Side-chain swaps in a minibinder for a PIN family toxin

The starting design is a 71-residue minibinder that rests mainly its first two helices against the target, a putative PIN family toxin-antitoxin system toxin component from a Betaproteobacteria bacterium. All structures and binding effects described here come from computation, not from measurement.

Target sequence: MRVVVDTNVMVSSFFGGPPRAVIDCWRRGEFTLCVSRPLVDEYVEVLQRLGVRKDLVRELLELWAAGYHVVFADATRPLRVVPADSDDNMLFECAVALKAKTIVTGDRAVRRVQRYMDIDVVTPTEFLKIHAK

Starting design: MKIKKISKSFGYMLLEDGTYSKEEKVEMFVENLAMNFGLSDEEFEELKEELLKVPFTEEVVDKVVDALDNQ

The two are predicted to dock like this:
């Protein structure tokens, strides 16, 4: 299953709770993480700005560079799914380009979309109910 | 992405969860706030103690994050 993870979930995984449980599923190989250049750039920028330990960020980048349960979109097409925030549209642009089934987000504006084409938009808690036993 | 949006989103994700206790949620939330807004150890413990005294709600998440963001 191909999944796009919103930056707020990726970053929050370092603090615990449902976001960490989602990322743990990925680390166990239970889904394929979908990324694009803009999304990875945002992940790294926010993780560094928050001062997450450099060795933890490096480990994550090394897994992505090695292709560990990761697929990378070579190109994306602009979309206007969330009119108020272009950064949120990159989630859908990545998901469409890679035919992802799911977007996992903690952002209410993104979650309010619920479904775009055949892509489901869910919170970490909703994802875990569907994915984990 | 703005720091306050990150902390609010994390707070909302904790509120939706049925697995963690209130005490666990408050601790994780305040740890996020301490990193994002630069809380001292004393500020961390005081905020945790204060949040444990009230229901952990969306209104509380919004008010706390907004207060810290306005400092």
């Amino acid at each position: 299953m191909r999944v796009v993870v919103d930056t707020n979930v990726m970053v929050s995984s370092f603090f615990g709770g449902p976001p960490r449980a989602v990322i743990d599923c990925w680390r166990r190989g239970e889904f394929t993480l979908c990324v694009s250049r803009p999304l990875v750039d945002e992940y790294v920028e926010v993780l560094q700005r928050l001062g997450v330990r450099k060795d933890l960020v490096r480990e994550l980048l090394e897994l992505w560079a090695a292709g560990y349960h990761v697929v990378f979109a070579d190109a994306t097409r602009p979309l206007r799914v969330v009119p108020a925030d272009s950064d949120d549209n990159m989630l859908f642009e990545c998901a469409v380009a890679l035919k992802a089934k799911t977007i996992v987000t903690g952002d209410r504006a993104v979650r309010r979309v619920q479904r775009y084409m055949d892509i489901d938009v869910v919170t970490p808690t909703e994802f875990l109910k569907i994915h984990a036993k | 992405m703005k720091i306050k949006k990150i902390s609010k989103s994390f707070g909302y994700m904790l509120l939706e969860d049925g697995t963690y206790s209130k005490e666990e949620k408050v601790e994780m939330f305040v740890e996020n706030l301490a990193m994002n807004f630069g809380l001292s150890d004393e500020e961390f413990e005081e905020l945790k103690e204060e949040l444990l005294k009230v229901p952990f709600t969306e209104e509380v998440v919004d008010k706390v994050v907004d207060a810290l963001d306005n400092q």

On the binder's first helix, K5 pairs with the target's acidic D85, D88 and D107, while F10 and M13 lie on a largely nonpolar patch around target P19. Binder E16 hydrogen-bonds to target T123, and the following loop covers target G17 and P18. The second helix runs along target F15, G16 and G17, and binder E58 forms a salt bridge with target R108. Each round swaps binder residues in the running best, initially this design.

Round 1. What happens when M1Y and K2W put aromatic rings at the binder's N-terminus? Result: the pair is computed to be strongly unfavorable. M1 had touched target T7 and N8 and hydrogen-bonded to R49 through backbone, while K2 only grazed R49. The variant has no reliable placement. The rings may be too bulky here, but their effects cannot be separated.

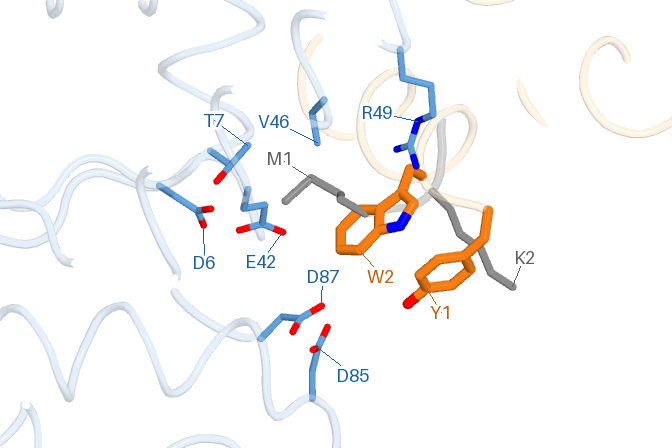
M1Y and K2W laid onto the earlier pose near target T7, E42 and R49, with old side chains gray, new ones orange and target residues blue. The close-ups each come from a single predicted structure, whose polar contacts are dashed; some don't hold up in repeat predictions, and the text doesn't count them.

Round 2. How does M35Y, in the second helix, fare? Result: the variant is predicted to bind more tightly, and Y35 enters the running best. Methionine touched only target F15. Tyrosine keeps that contact, reaches target L50 and hydrogen-bonds to the backbone of L50, G51 and V52. A ring tipped with a hydroxyl plausibly suits a spot where nonpolar side chains border exposed backbone.

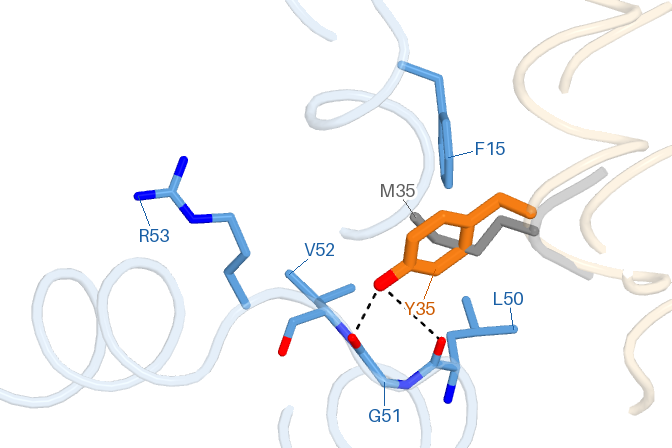
M35Y with target F15, L50, G51 and V52.

Round 3. What follows from K5V in the first helix with M28A in the second? Result: the modelled interaction gets much weaker. K5 had formed salt bridges with target D85 and D107, and M28 had covered target G16 and G17. No dependable pose remains. Valine lacks the charge and alanine the reach, so either loss could be responsible.

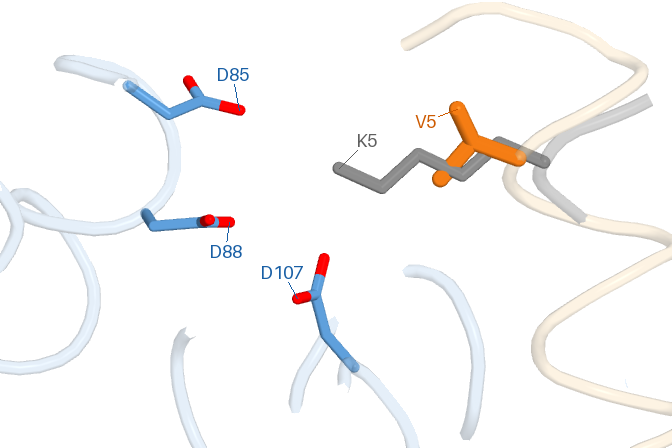
K5V with target D85, D88 and D107.

Round 4. What does E16Q do at the end of the first helix? Result: this variant is expected to be a far weaker binder. E16 hydrogen-bonds to target T123 and lies against T125, close to the like charge of E126. A neutral amide might seem a way to ease repulsion, yet the binder no longer settles into a clear position. The contacts leave this unexplained.

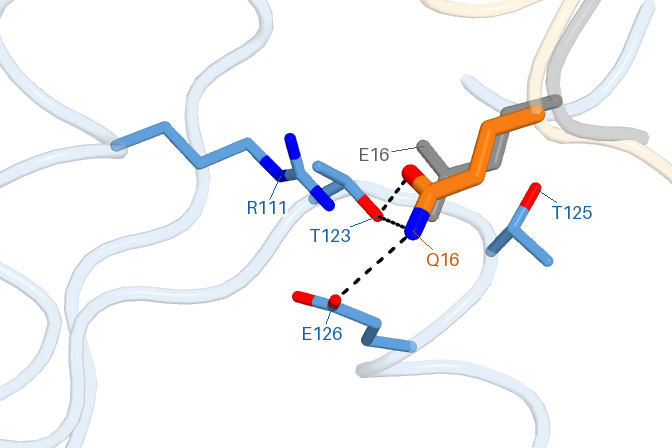
E16Q with target T123, T125 and E126.

Round 5. Does N36Q, in the second helix, change anything? Result: predicted binding is about the same, and the running best keeps N36. Asparagine only brushed target F15 and L50, whereas the longer glutamine rests on L50. Meanwhile binder I3 shifts from target L50 to R49, and binder M1 leaves target T7. The gains and losses may simply cancel.

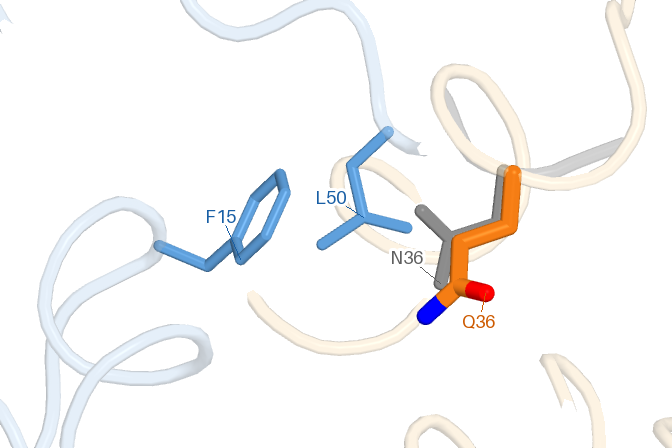
N36Q with target F15 and L50.

Round 6. What comes of the neighboring second-helix swaps N32Q and L33M? Result: the modelled interaction gets much stronger, and both are carried forward. Q32 stays against target F15, as N32 did, and its extra methylene brings the amide into a hydrogen bond with target S12. Position 33 has no lasting target contact either way. Elsewhere, binder K2 pairs with target E42, I3 meets target R49 and I6 meets target N8, while M1 loses its T7 and R49 contacts. The new hydrogen bond is an appealing explanation, but neither swap is tested alone.

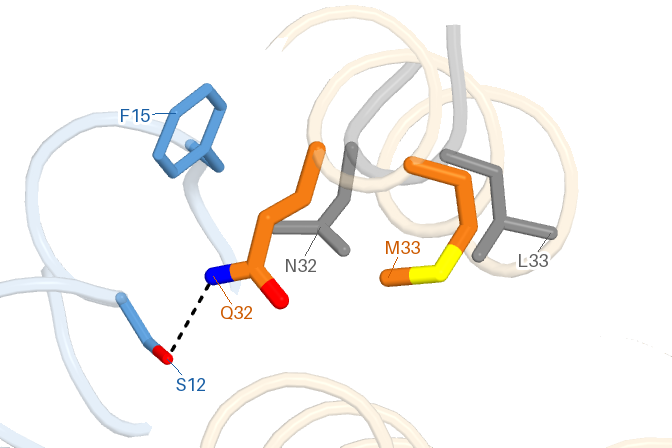
N32Q and L33M with target S12 and F15.

Round 7. How does D17Y, in the loop after the first helix, turn out? Result: it is computed to be highly unfavorable. D17 sat against target P18, and with tyrosine the binder's placement becomes uncertain. Aromatic rings often stack well on proline, but this one may be too large, or the loop may need aspartate to hold its shape.

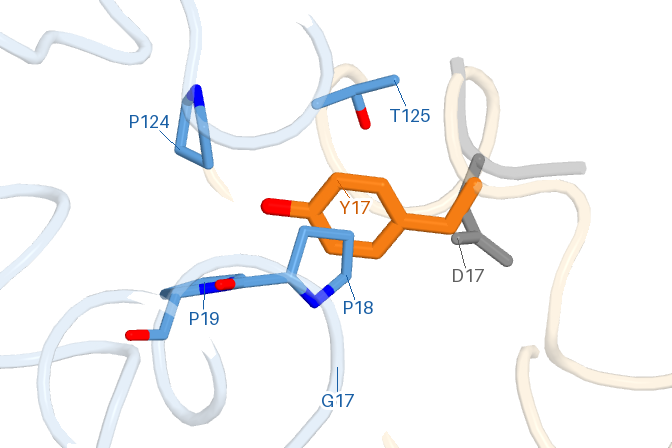
D17Y laid onto the earlier pose near target G17, P18 and P19.

Round 8. What if Y12S in the first helix accompanies Q32F in the second? Result: the variant is predicted to bind far more weakly. At binder position 12, packing against target R108 gives way to a hydrogen bond with it. F32 still touches target F15 but cannot hydrogen-bond to target S12. Binder S9 also loses its bond to the target G106 backbone. New links from binder Y35 to target G51 and binder D62 to target R108 apparently do not compensate.

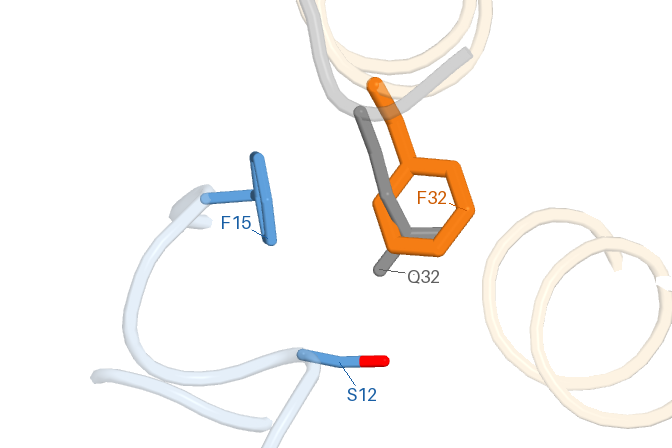
Q32F with target S12 and F15.

Round 9. What is the effect of E31T in the second helix? Result: the design is expected to be a stronger binder, so T31 joins the running best. Both residues lie against target F15, and the contacts show no difference to account for the gain. One possibility is that a small, uncharged side chain sits more comfortably beside the ring than a carboxylate does.

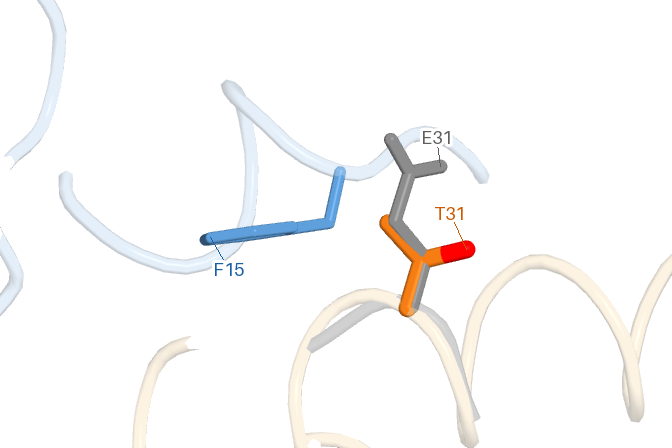
E31T with target F15.

Round 10. How do E16Q and D17E fare together, where the first helix meets the loop? Result: the modelled interaction weakens sharply. Q16 retains the contacts with target T123 and T125, including the hydrogen bond, and E17 still touches target P18. Binder T31 slips off target F15, but little else explains the drop. As in round 4, removing the charge near target E126 brings no predicted benefit.

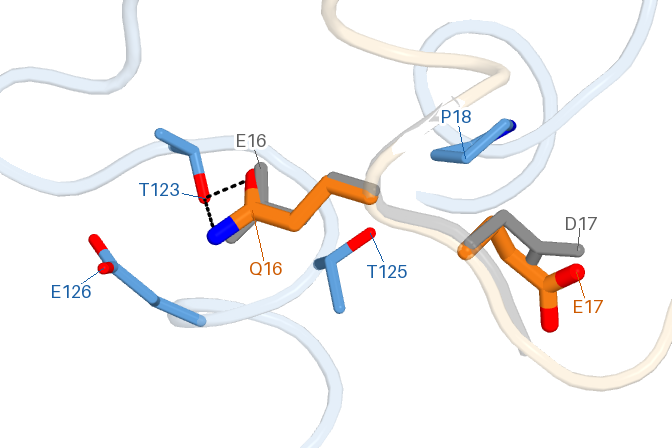
E16Q and D17E with target P18, T123, T125 and E126.

Round 11. What does M13R do in the first helix? Result: the swap is computed to be very unfavorable. M13 nestles among target V9, P19, G106 and P124, and the arginine variant finds no convincing pose. Burying a large, charged group in this mostly nonpolar hollow is probably costly.

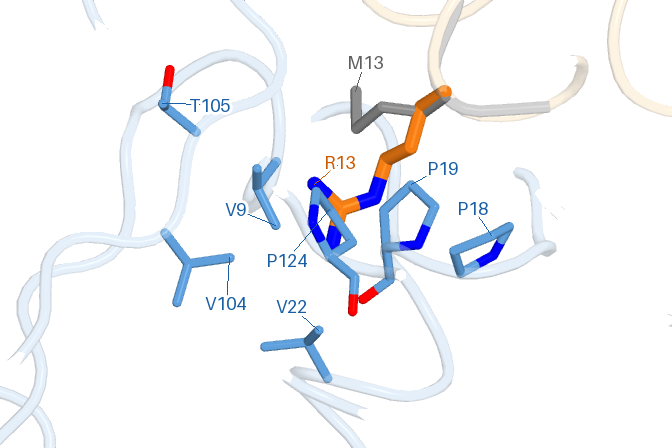
M13R laid onto the earlier pose near target V9, P19 and P124.

Round 12. And M13L at the same position? Result: the variant is predicted to bind more weakly. Leucine keeps target P19, G106 and P124 but misses V9. Binder F10 gains target G16, while binder S9 loses its packing against target N8, and binder E16 against T123 and T125. Being nonpolar seems insufficient, and methionine's unbranched reach probably matters too.

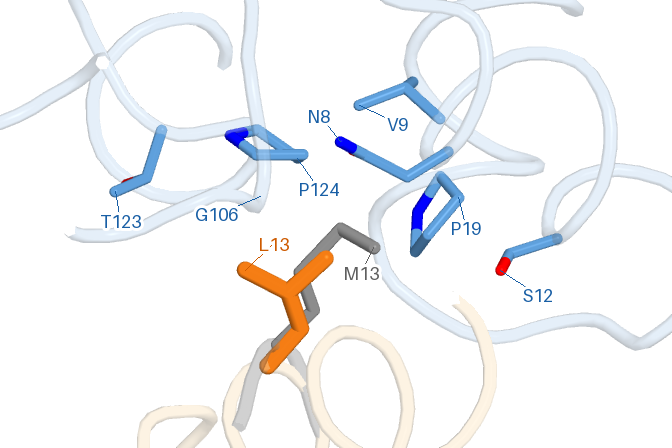
M13L with target V9, P19, G106 and P124.

Round 13. What does the charge reversal D41K do in the third helix? Result: the modelled interaction is essentially unchanged, and D41 stays. Neither residue makes lasting contact with the target, which likely explains why the charge matters so little.

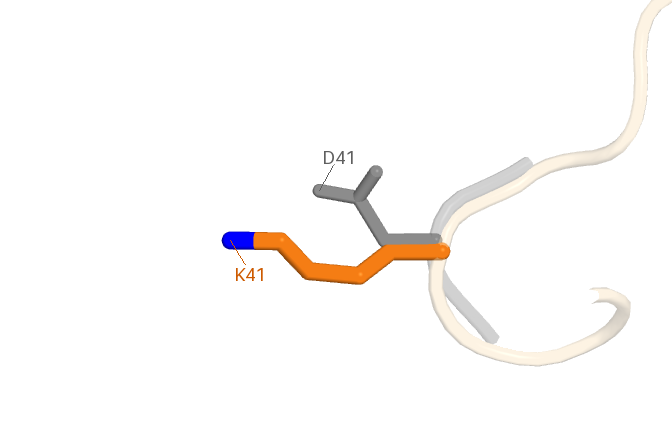
D41K, with no target residue near enough to be drawn.

Round 14. What comes of K5R and M13Q, both in the first helix? Result: this is expected to be a weaker binder. R5 keeps salt bridges with target D88 and D107 but loses the one to D85, along with packing on D107. Q13, like leucine, misses target V9. Binder F10 gains target G16, and binder Y20 leaves target P18. Either swap could contribute, although the lost V9 contact echoes round 12.

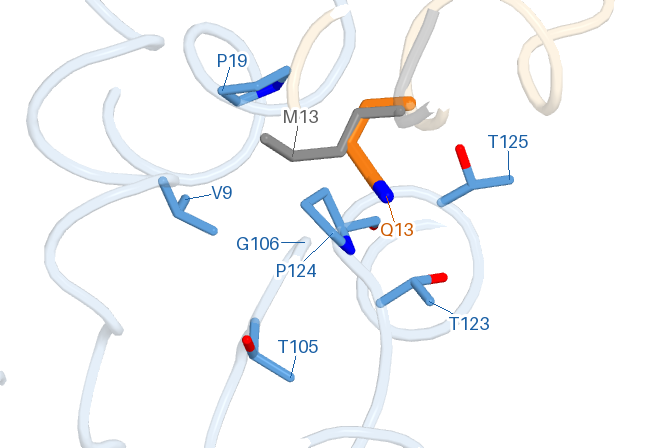
M13Q with target V9, P19, G106 and P124.

Round 15. How do E16H and D17L fare at the helix-loop junction? Result: predicted binding is far weaker. The original residues engaged target T123, T125 and P18, whereas the variant cannot be placed with any certainty. The two acids may help shape this turn, but the paired swap does not show which matters more.

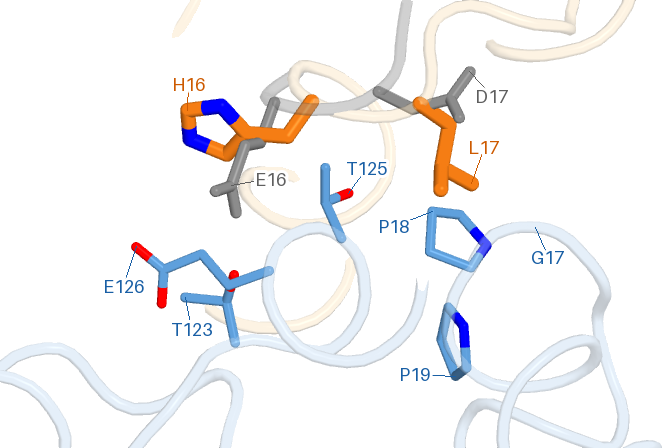
E16H and D17L laid onto the earlier pose near target P18, T123 and T125.

Round 16. What does Q32F do by itself? Result: the modelled interaction becomes much weaker. Phenylalanine keeps the contact with target F15 and gives up the hydrogen bond to target S12, suggesting that this bond is worth more than an added ring. Q32F could therefore account for round 8, leaving the effect of Y12S unknown.

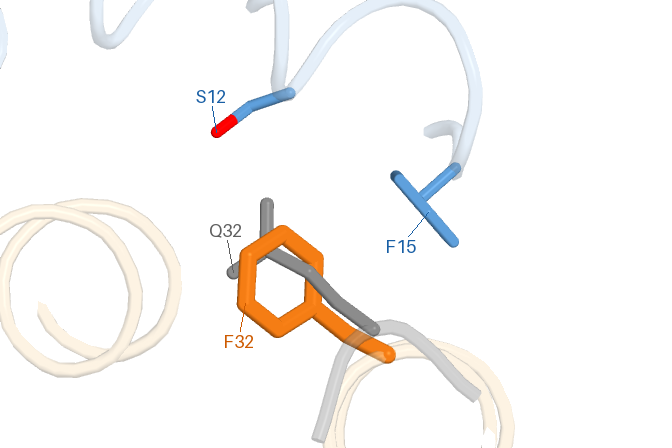
Q32F with target S12 and F15.

Round 17. How does M28I, in the second helix, turn out? Result: it is computed to be strongly unfavorable. Methionine spans target G16 and G17, but isoleucine reaches only G16. Binder M13 also loses target V9, and binder T31 loses target F15. Glycines offer no side chain to meet, so a long, flexible residue probably covers them better than a shorter, branched one.

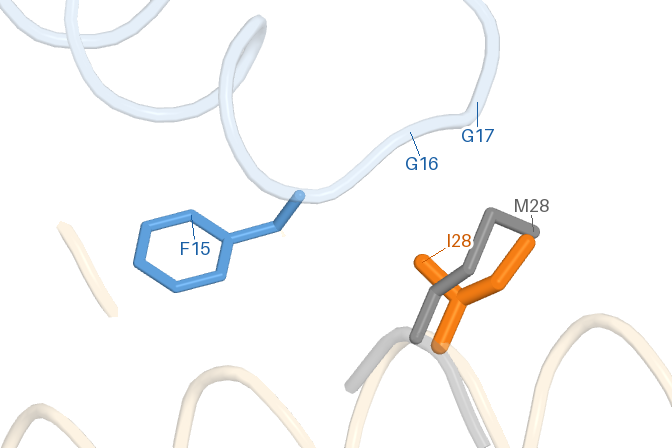
M28I with target F15, G16 and G17.

Round 18. What follows from Q32E together with E58Q in the fourth helix? Result: the variant is expected to be a much weaker binder, with no trustworthy pose. Q32E puts a charge where an amide met target S12 and F15, and E58Q removes the charge that paired with target R108. Either could be the cause.

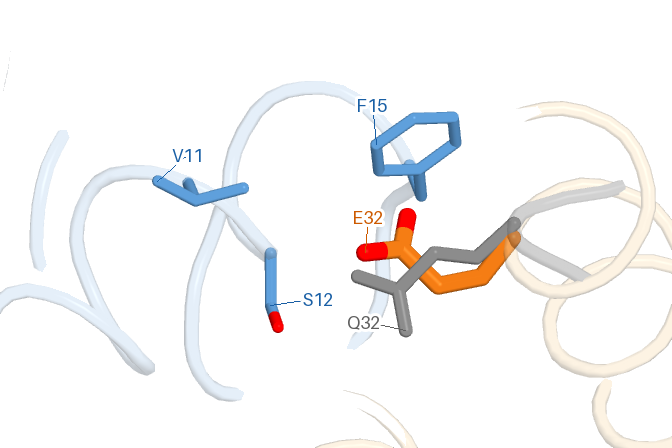
Q32E laid onto the earlier pose near target V11, S12 and F15.

Round 19. What about Q32D alone? Result: the design is predicted to bind much more weakly, and its position on the target is unresolved. Aspartate is shorter than glutamine, so it may fall short of target S12 while placing a charge beside target F15. Along with the other variants here, this suggests a preference for a long, neutral, polar side chain.

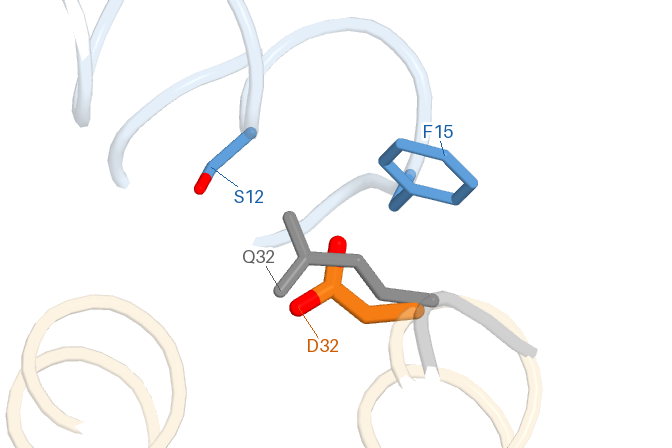
Q32D laid onto the earlier pose near target S12 and F15.

The overall best is the design from round 9, carrying E31T, N32Q, L33M and M35Y. It has a confidently modelled interface and is predicted to bind much more tightly than the start.

Final design: MKIKKISKSFGYMLLEDGTYSKEEKVEMFVTQMAYNFGLSDEEFEELKEELLKVPFTEEVVDKVVDALDNQ

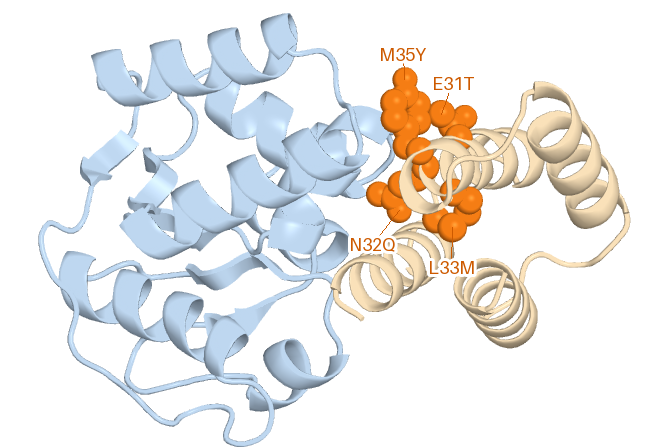
The final complex, with the target pale blue, the binder pale orange and side chains that differ from the start as orange spheres.

For this target, the predictions favor a second helix that surrounds target F15 with uncharged side chains: a small threonine at binder position 31, a glutamine at 32 that reaches target S12, and tyrosine at 35. Y35 retains only its F15 contact in the final model, so its earlier backbone hydrogen bonds are not a dependable feature. Long, unbranched methionines are favored at binder position 13, reaching target V9, and at 28, covering target G16 and G17.

The modelled interface also keeps binder K5 at the target's acidic cluster, F10 against target F15 and P19, and E58 at target R108, though none is tested alone. The predictions favor retaining binder E16 and D17, even with target E126 nearby. They argue against arginine or leucine at binder position 13, isoleucine at 28, aromatic or acidic residues at 32, and paired bulky rings at the N-terminus.